# Side-chain edits in a nanobody designed against the S1 domain of exoribonuclease 2

Target, the S1 motif domain of *Vibrio vulnificus* exoribonuclease 2: QTLFTGEIFDINRAGMRIRLLENGAAAFIPGSLIIDNKERIECNGDLGTVSIDKEVVYKLGDVLEVVLADVNQENRSLVAKPT

Starting nanobody (VHH): DVQLVESGGGLVQPGGSLRLSCAASESILSKMLLAWYRQGPGEQRELVAVINVQGITRYADSVKGRFTISRDNAKNMVYLLMSNLRPEDTAVYYCNRGNRNPWGQGTQVTVSS

In silico complex, binder last:
């Protein structure tokens, strides 16, 4: 699988939007692909943070390694998953 | 998992320079994203600079033009060259694979006259 580097530019309740450094493309990381347990994760758009077990793990401007998971045909977006 | 160790911190006067080093226990730093973070007194840890596998770099706005991240694959090292240091750069500096546990102990940088 090809590795990409994403820079987080937006956070909402559903997850994180990232910009790939390699090609400038935008992708979405759903909270369920960060951790498959919705009770442990909080994506807070007002604070610009993602927390796991009440500990901030990501915030706006952070970078992470991702792989592309799939293309969302309904809204023509790329989906990414943290490695 | 890979153990990352920070070094090179110290006391420096404003306007001075330091080079921080990030070493790994295994020769894999050329195959991973590496980033420098810093944490000042009473503050959250914040991203300072990143370098990815392809050598693409990004910097926090507060350090652009003053800090340079680099990788030396032959020595299996990642560096942060800090120039024109200011008192507000005082912090514990950490290298990490992108905000992932575990964190190292960091290296203290103190900019003071």
């Amino acid at each position: 699988q090809t590795l990409f580097t994403g820079e987080i530019f937006d956070i909402n309740r559903a997850g994180m939007r990232i910009r790939l450094l390699e090609n400038g493309a935008a992708a979405f990381i759903p909270g369920s692909l960060i951790i498959d347990n919705k009770e442990r994760i909080e994506c807070n758009g007002d604070l610009g943070t993602v927390s796991i077990d009440k500990e901030v793990v990501y915030k706006l401007g952070d970078v992470l390694e991702v792989v592309l998971a799939d293309v969302n045909q309904e809204n023509r977006s790329l989906v990414a998953k943290p490695t | 998992d890979v153990q990352l160790v920070e070094s090179g911190g110290g006391l420096v006067q404003p306007g001075g320079s330091l080079r921080l080093s990030c070493a790994a226990s295994e020769s894999i730093l050329s195959k991973m994203l590496l980033a420098w973070y810093r944490q000042g007194p009473g503050e959250q840890r914040e991203l300072v600079a990143v370098i990815n596998v392809q050598g693409i770099t990004r910097y926090a706005d507060s350090v652009k033009g003053r800090f340079t991240i680099s990788r030396d694959n032959a020595k299996n090292m990642v560096y942060l060259l800090m120039s024109n240091l200011r008192p507000e750069d005082t912090a514990v500096y950490y290298c990490n694979r992108g905000n992932r546990n575990p964190w190292g102990q960091g290296t203290q940088v103190t900019v003071s006259s």

The site lay mostly on target strands, including Thr5, Glu7 and much of the stretch from Glu55 to Glu65, with Leu21 and Glu22 in a loop. Initially, nanobody Leu33 (CDR1) packed against target Thr5, Val63 and Glu65. In CDR2, Asn52 hydrogen-bonded to target Thr5 and Glu22, while Arg58 formed a salt bridge with target Glu7 and touched Leu21.

All structures were modelled, and every outcome came from comparing computed interfaces rather than from measurement. Each mutant was built on, and compared with, the best design so far, called the current lead. Numbering is sequential along each chain and follows no antibody scheme.

## N101R

N101R in CDR3 gave a predicted gain and became the current lead. Asn101 had made no lasting contact, whereas the longer, positively charged arginine formed a salt bridge with target Glu55. Neighboring Arg100 also paired with target Glu65 and packed against Thr83.

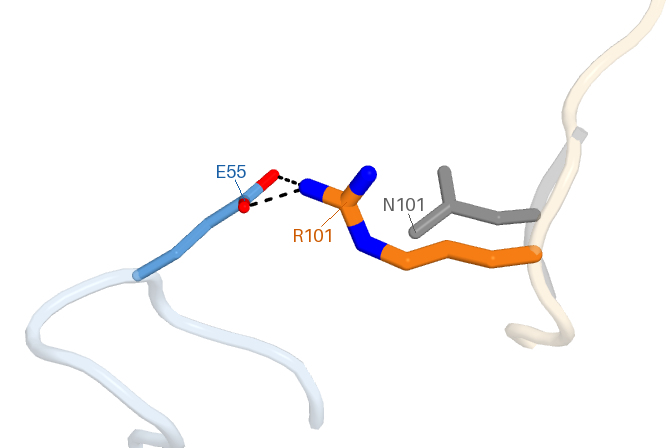
N101R beside target Glu55, with the old side chain gray, the new one orange and target residues blue. These views use one predicted model apiece and draw its polar contacts as dashes; some don't hold up in repeat predictions, and the text doesn't count them.

## N99S

Predicted binding was improved by N99S in CDR3, which was carried forward. Serine kept the asparagine's hydrogen bonds to target Asp62 and the Val57 backbone, added packing against Tyr58 and Asp62, and formed a backbone-to-backbone hydrogen bond with Val63. Nanobody Leu33 and framework Tyr37 gained packing, although a few contacts elsewhere lapsed. The shorter side chain probably let the loop settle closer to the target strand.

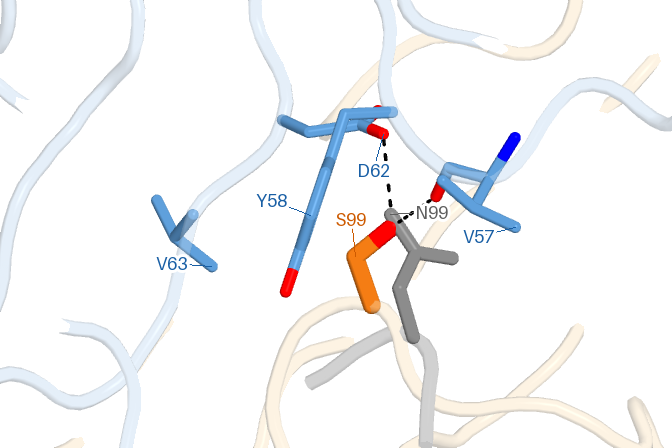
N99S with target Val57, Tyr58, Asp62 and Val63.

## G98L

G98L in CDR3 produced a large predicted loss. Glycine had only grazed target Val63. Leucine packed against Val63 and Leu64, but nanobody Leu33 lost those same two partners, and Tyr37 lost its packing on target Asp62. The added bulk apparently displaced existing contacts.

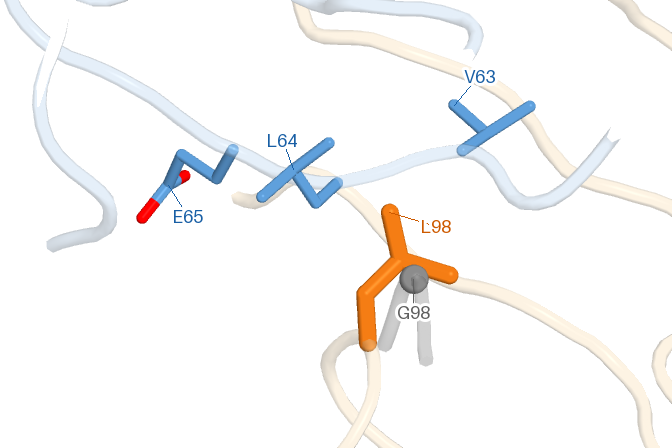
G98L with target Val63, Leu64 and Glu65.

## I56H and S99Y

The calculation strongly disfavored I56H in CDR2 combined with S99Y. Ile56 had rested against target Glu22, and Ser99 had hydrogen-bonded to target Val57, Asp62 and Val63. The mutant could not be placed reliably, so its contacts were unknown. Tyrosine may have been too large for the serine's place, but the two edits were not separated.

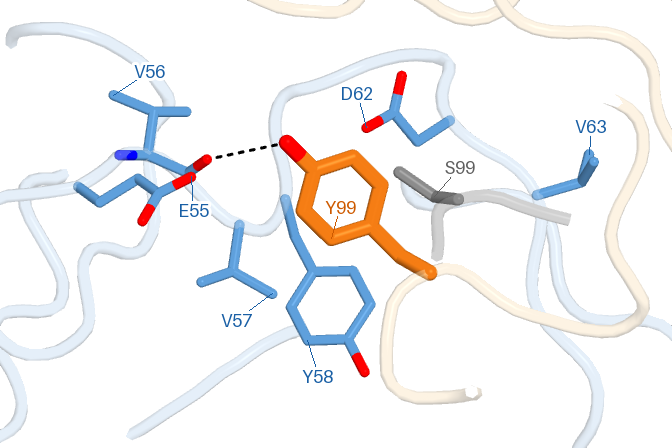
S99Y with target Glu55, Val56, Val57, Tyr58, Asp62 and Val63.

## R101T

R101T was predicted to be neutral, and the current lead kept arginine. Arg101 had packed against target Glu55 and Val57 besides forming its salt bridge, while threonine only brushed Val56 and Val57. The salt bridge thus appeared dispensable, and the contacts did not explain how threonine compensated.

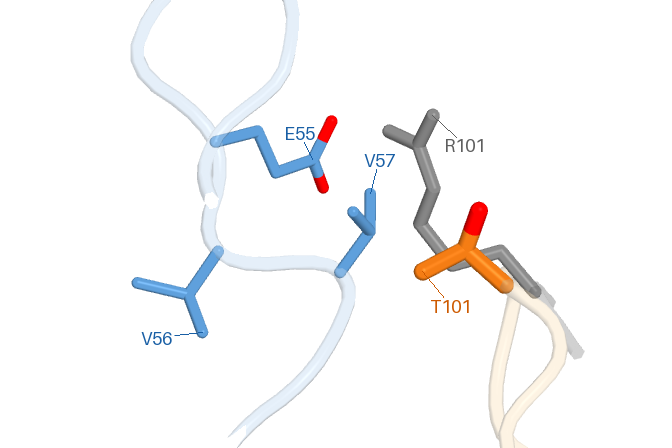
R101T with target Glu55, Val56 and Val57.

## L33T and Q54K

With L33T in CDR1 and Q54K in CDR2, predicted binding was sharply reduced. Leu33 had spanned target Thr5, Val63, Leu64 and Glu65, of which the smaller threonine reached only Val63. Lys54 packed against target Leu3, which glutamine had barely met, but framework Tyr37 and Arg45 lost contacts. Reduced hydrophobic coverage at position 33 was a plausible cause, though neither edit was tested alone.

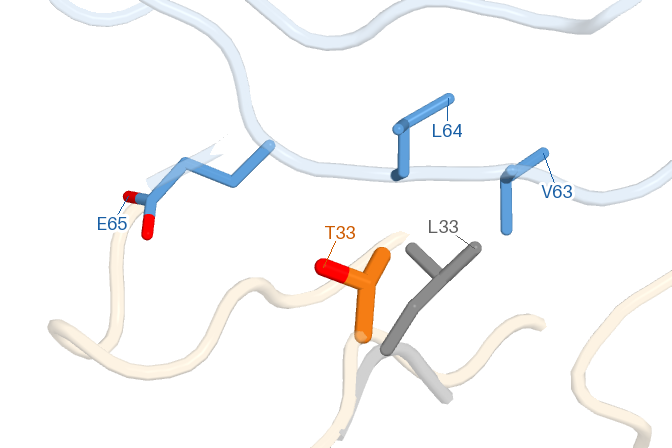
L33T with target Val63, Leu64 and Glu65, the old binder superposed on the new pose.

## R58K and S99N

The mutant carrying R58K and S99N was expected to be a weaker binder. Lys58 preserved the salt bridge to target Glu7 but no longer touched Leu21. Asn99 kept two hydrogen bonds while giving up the backbone pairing with target Val63 and the packing on Tyr58 and Asp62. Since this undid the earlier N99S edit, position 99 could account for the loss, leaving the lysine's effect unresolved.

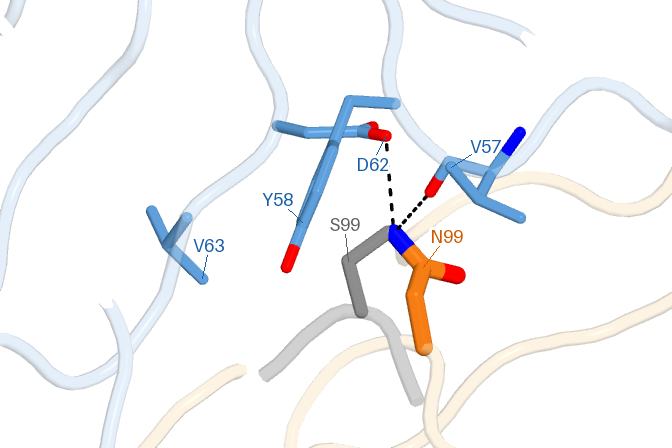
S99N with target Val57, Tyr58, Asp62 and Val63.

## S99I

S99I was predicted to be highly deleterious. Isoleucine still packed against target Tyr58 and Asp62, but all of the serine's hydrogen bonds disappeared, including the one made through its backbone. Framework Tyr37 and Arg45 also lost packing, and a new salt bridge from Arg97 to target Glu65 did not compensate. This position seemed to need a small polar residue.

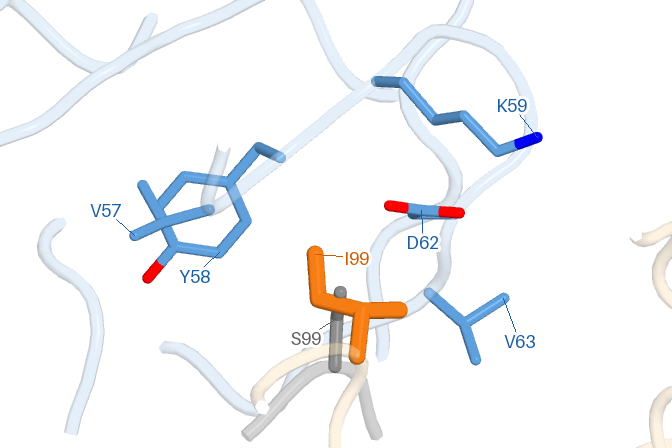
S99I with target Val57, Tyr58, Lys59, Asp62 and Val63.

## I56R

I56R resulted in a predicted loss. Where isoleucine had simply packed against target Glu22, arginine packed against Leu21 and Glu22 and hydrogen-bonded to both backbones. Other contacts also formed, but nanobody Leu33 left target Val63, Asn52 lost its bond to target Thr5, and Ser99 lost its bond to target Val57. The local additions may have come at the expense of fit elsewhere.

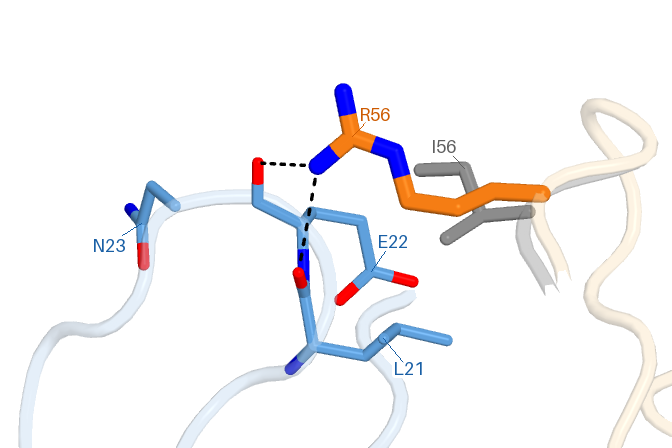
I56R with target Leu21, Glu22 and Asn23.

## R101D

Predicted binding was greatly reduced by R101D. Aspartate made no persistent contact, forfeiting the arginine's interactions with target Glu55 and Val57, and nanobody Leu33 and Tyr37 lost contacts too. Because uncharged threonine had been tolerated, repulsion from the acidic target surface was a likelier explanation than the missing salt bridge alone.

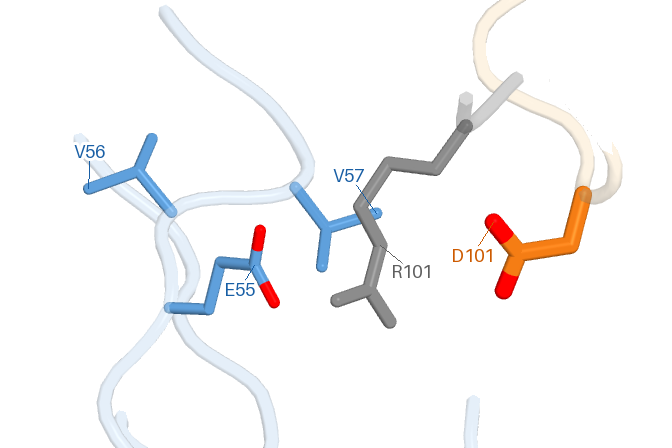
R101D with target Glu55, Val56 and Val57.

## M32F and G98R

M32F in CDR1 together with G98R was disfavored by the calculation. Phenylalanine packed against target Glu65, which methionine had scarcely reached, and Arg98 met target Thr83, hydrogen-bonding to its backbone. The nanobody shifted, gaining some packing through CDR2 while Leu33 lost target Val63 and Tyr37 lost both Asp62 and Val63. Crowding at position 98 would fit the G98L result, although Phe32 may have contributed.

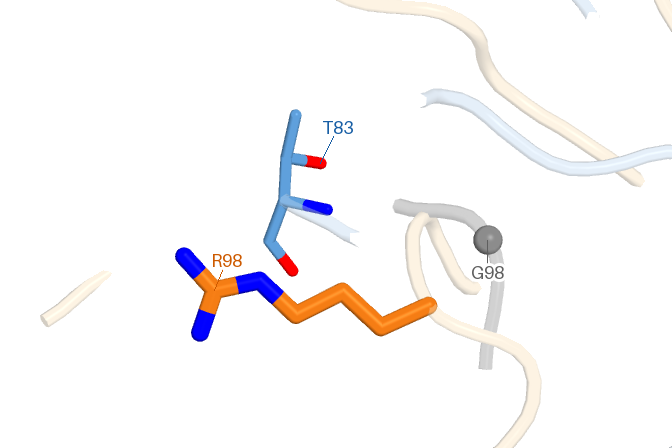
G98R with target Thr83, the old binder superposed on the new pose.

## R101A

R101A was expected to make a weaker binder. Alanine kept none of the arginine's contacts with target Glu55 and Val57, and nearby Ser99 lost interactions with target Val57, Tyr58 and Val63. Arginine and threonine, the two best residues here, both reached Val57, suggesting that even light contact helped to steady the loop.

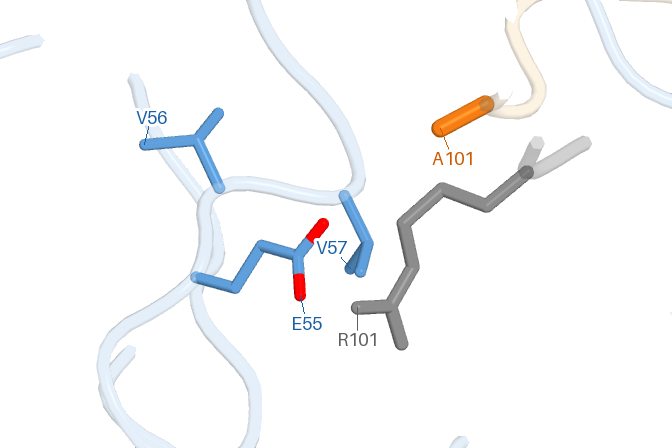
R101A with target Glu55, Val56 and Val57.

## R58H

R58H was predicted to be deleterious. Histidine still packed against target Leu21, but a hydrogen bond replaced the salt bridge to Glu7, and nanobody Leu33 and Tyr37 lost packing. Being shorter and mostly uncharged, histidine was probably a poorer partner for the glutamate.

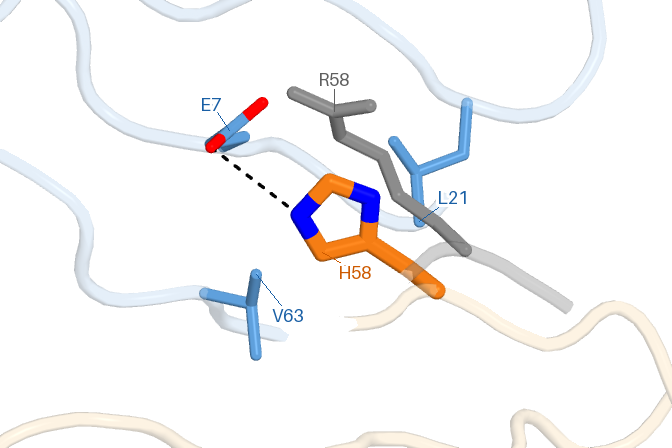
R58H with target Glu7, Leu21 and Val63.

## S99V and R100W

A large predicted loss followed S99V and R100W. Like isoleucine, Val99 packed against target Tyr58 and Asp62 without any of the serine's hydrogen bonds. Trp100 lost the arginine's hydrogen bond to target Thr83 and found no stable partner. Both edits removed polar interactions, and their shares of the loss could not be distinguished.

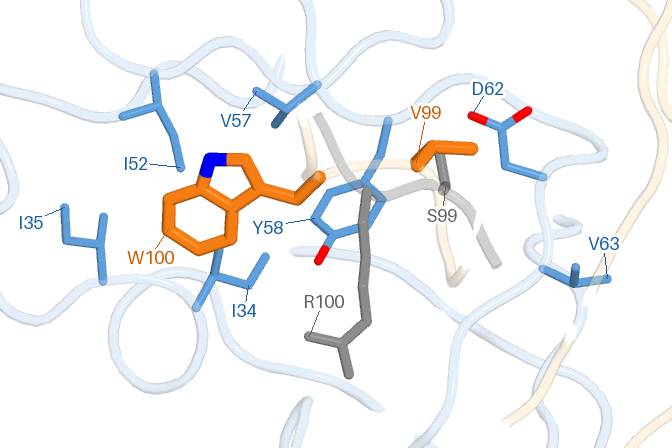
S99V and R100W with target Ile34, Ile35, Ile52, Val57, Tyr58, Asp62 and Val63.

## I56N

Predicted binding was reduced with I56N. Asparagine lost the isoleucine's packing on target Glu22 and only grazed Leu21. Nanobody Leu33, Asn52 and Ser99 lost the same contacts as with I56R. That two such different polar residues had this effect suggested that the branched, nonpolar isoleucine helped to seat the nanobody.

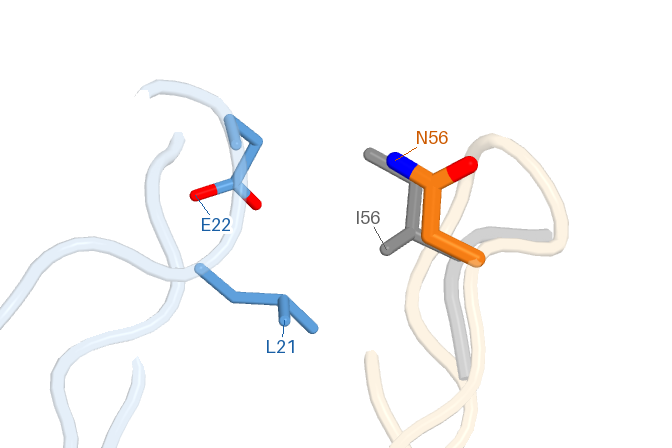
I56N with target Leu21 and Glu22.

## Q54Y and G98V

The mutant with Q54Y and G98V was expected to be a much weaker binder. Tyr54 turned the glutamine's marginal contacts into a hydrogen bond to the target Leu3 backbone and packing on Glu22. Val98 packed against target Val63, but nanobody Leu33 and Tyr37 lost their hold on that residue. The pattern resembled the other replacements of Gly98, though the tyrosine's effect was not isolated.

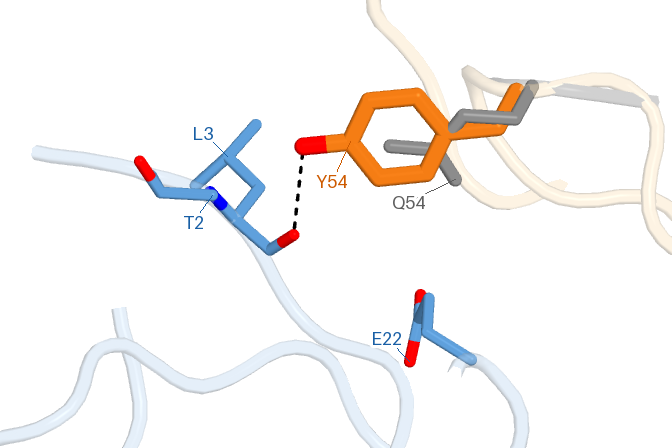
Q54Y with target Thr2, Leu3 and Glu22.

## N52T and R58K

N52T with R58K gave a predicted gain, and the mutant became the current lead. Thr52 exchanged the asparagine's hydrogen bonds to target Thr5 and Glu22 for packing on Thr5 and Leu21. Lys58 kept the salt bridge to target Glu7 and packed against Glu7 and Leu21. In CDR3, Arg97 and Arg100 both paired with target Glu65, while Ser99 traded its bonds to target Val57 and Asp62 for another to the Val63 backbone. Nanobody Leu33 lost its packing on target Val63. Closer packing around Leu21 may have helped, but neither edit could be credited alone.

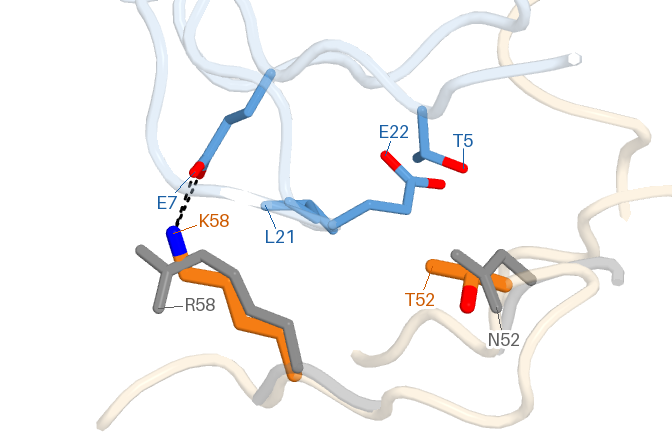
N52T and R58K with target Thr5, Glu7, Leu21 and Glu22.

## The final design and what the target favored

The best design carried N52T, R58K, N99S and N101R. It had a confidently modelled interface and was expected to be a much stronger binder than the starting nanobody.

Final sequence: DVQLVESGGGLVQPGGSLRLSCAASESILSKMLLAWYRQGPGEQRELVAVITVQGITKYADSVKGRFTISRDNAKNMVYLLMSNLRPEDTAVYYCNRGSRRPWGQGTQVTVSS

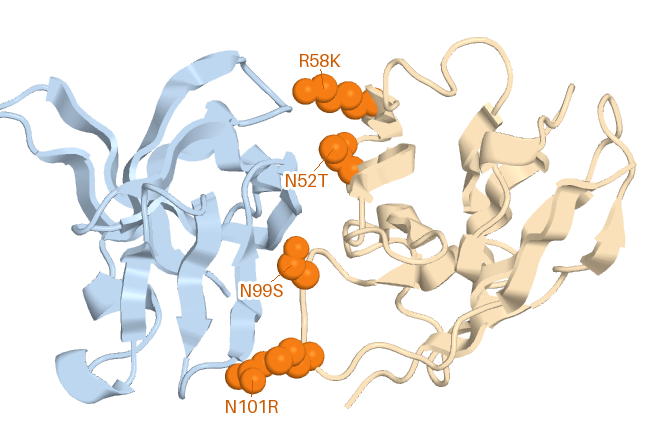
The final complex, with the target pale blue, the nanobody pale orange and side chains that differ from the start as orange spheres.

The predictions favored a close fit along the target strand from Asp62 to Glu65. Nanobody Ser99, small and polar, hydrogen-bonded to the Val63 backbone, with glycine beside it at position 98. Hydrophobic Leu33 covered target Thr5, Leu64 and Glu65, while framework Tyr37, Arg45 and Leu47 engaged target Asp62, Lys59 and Val63.

Around this center, the favored design met target acids with long basic side chains: Lys58 at Glu7, Arg97 and Arg100 at Glu65, and Arg101 at Glu55, although threonine served about as well at position 101. The target's Leu21–Glu22 loop was suited by compact, branched residues, namely Ile56 and, alongside Lys58, Thr52.

The calculations argued against bulk at position 98, larger or hydrophobic residues at 99, arginine or asparagine at 56, histidine at 58, and alanine or especially aspartate at 101. New local contacts were generally disfavored when they cost Leu33 and Tyr37 their grip on the central strand.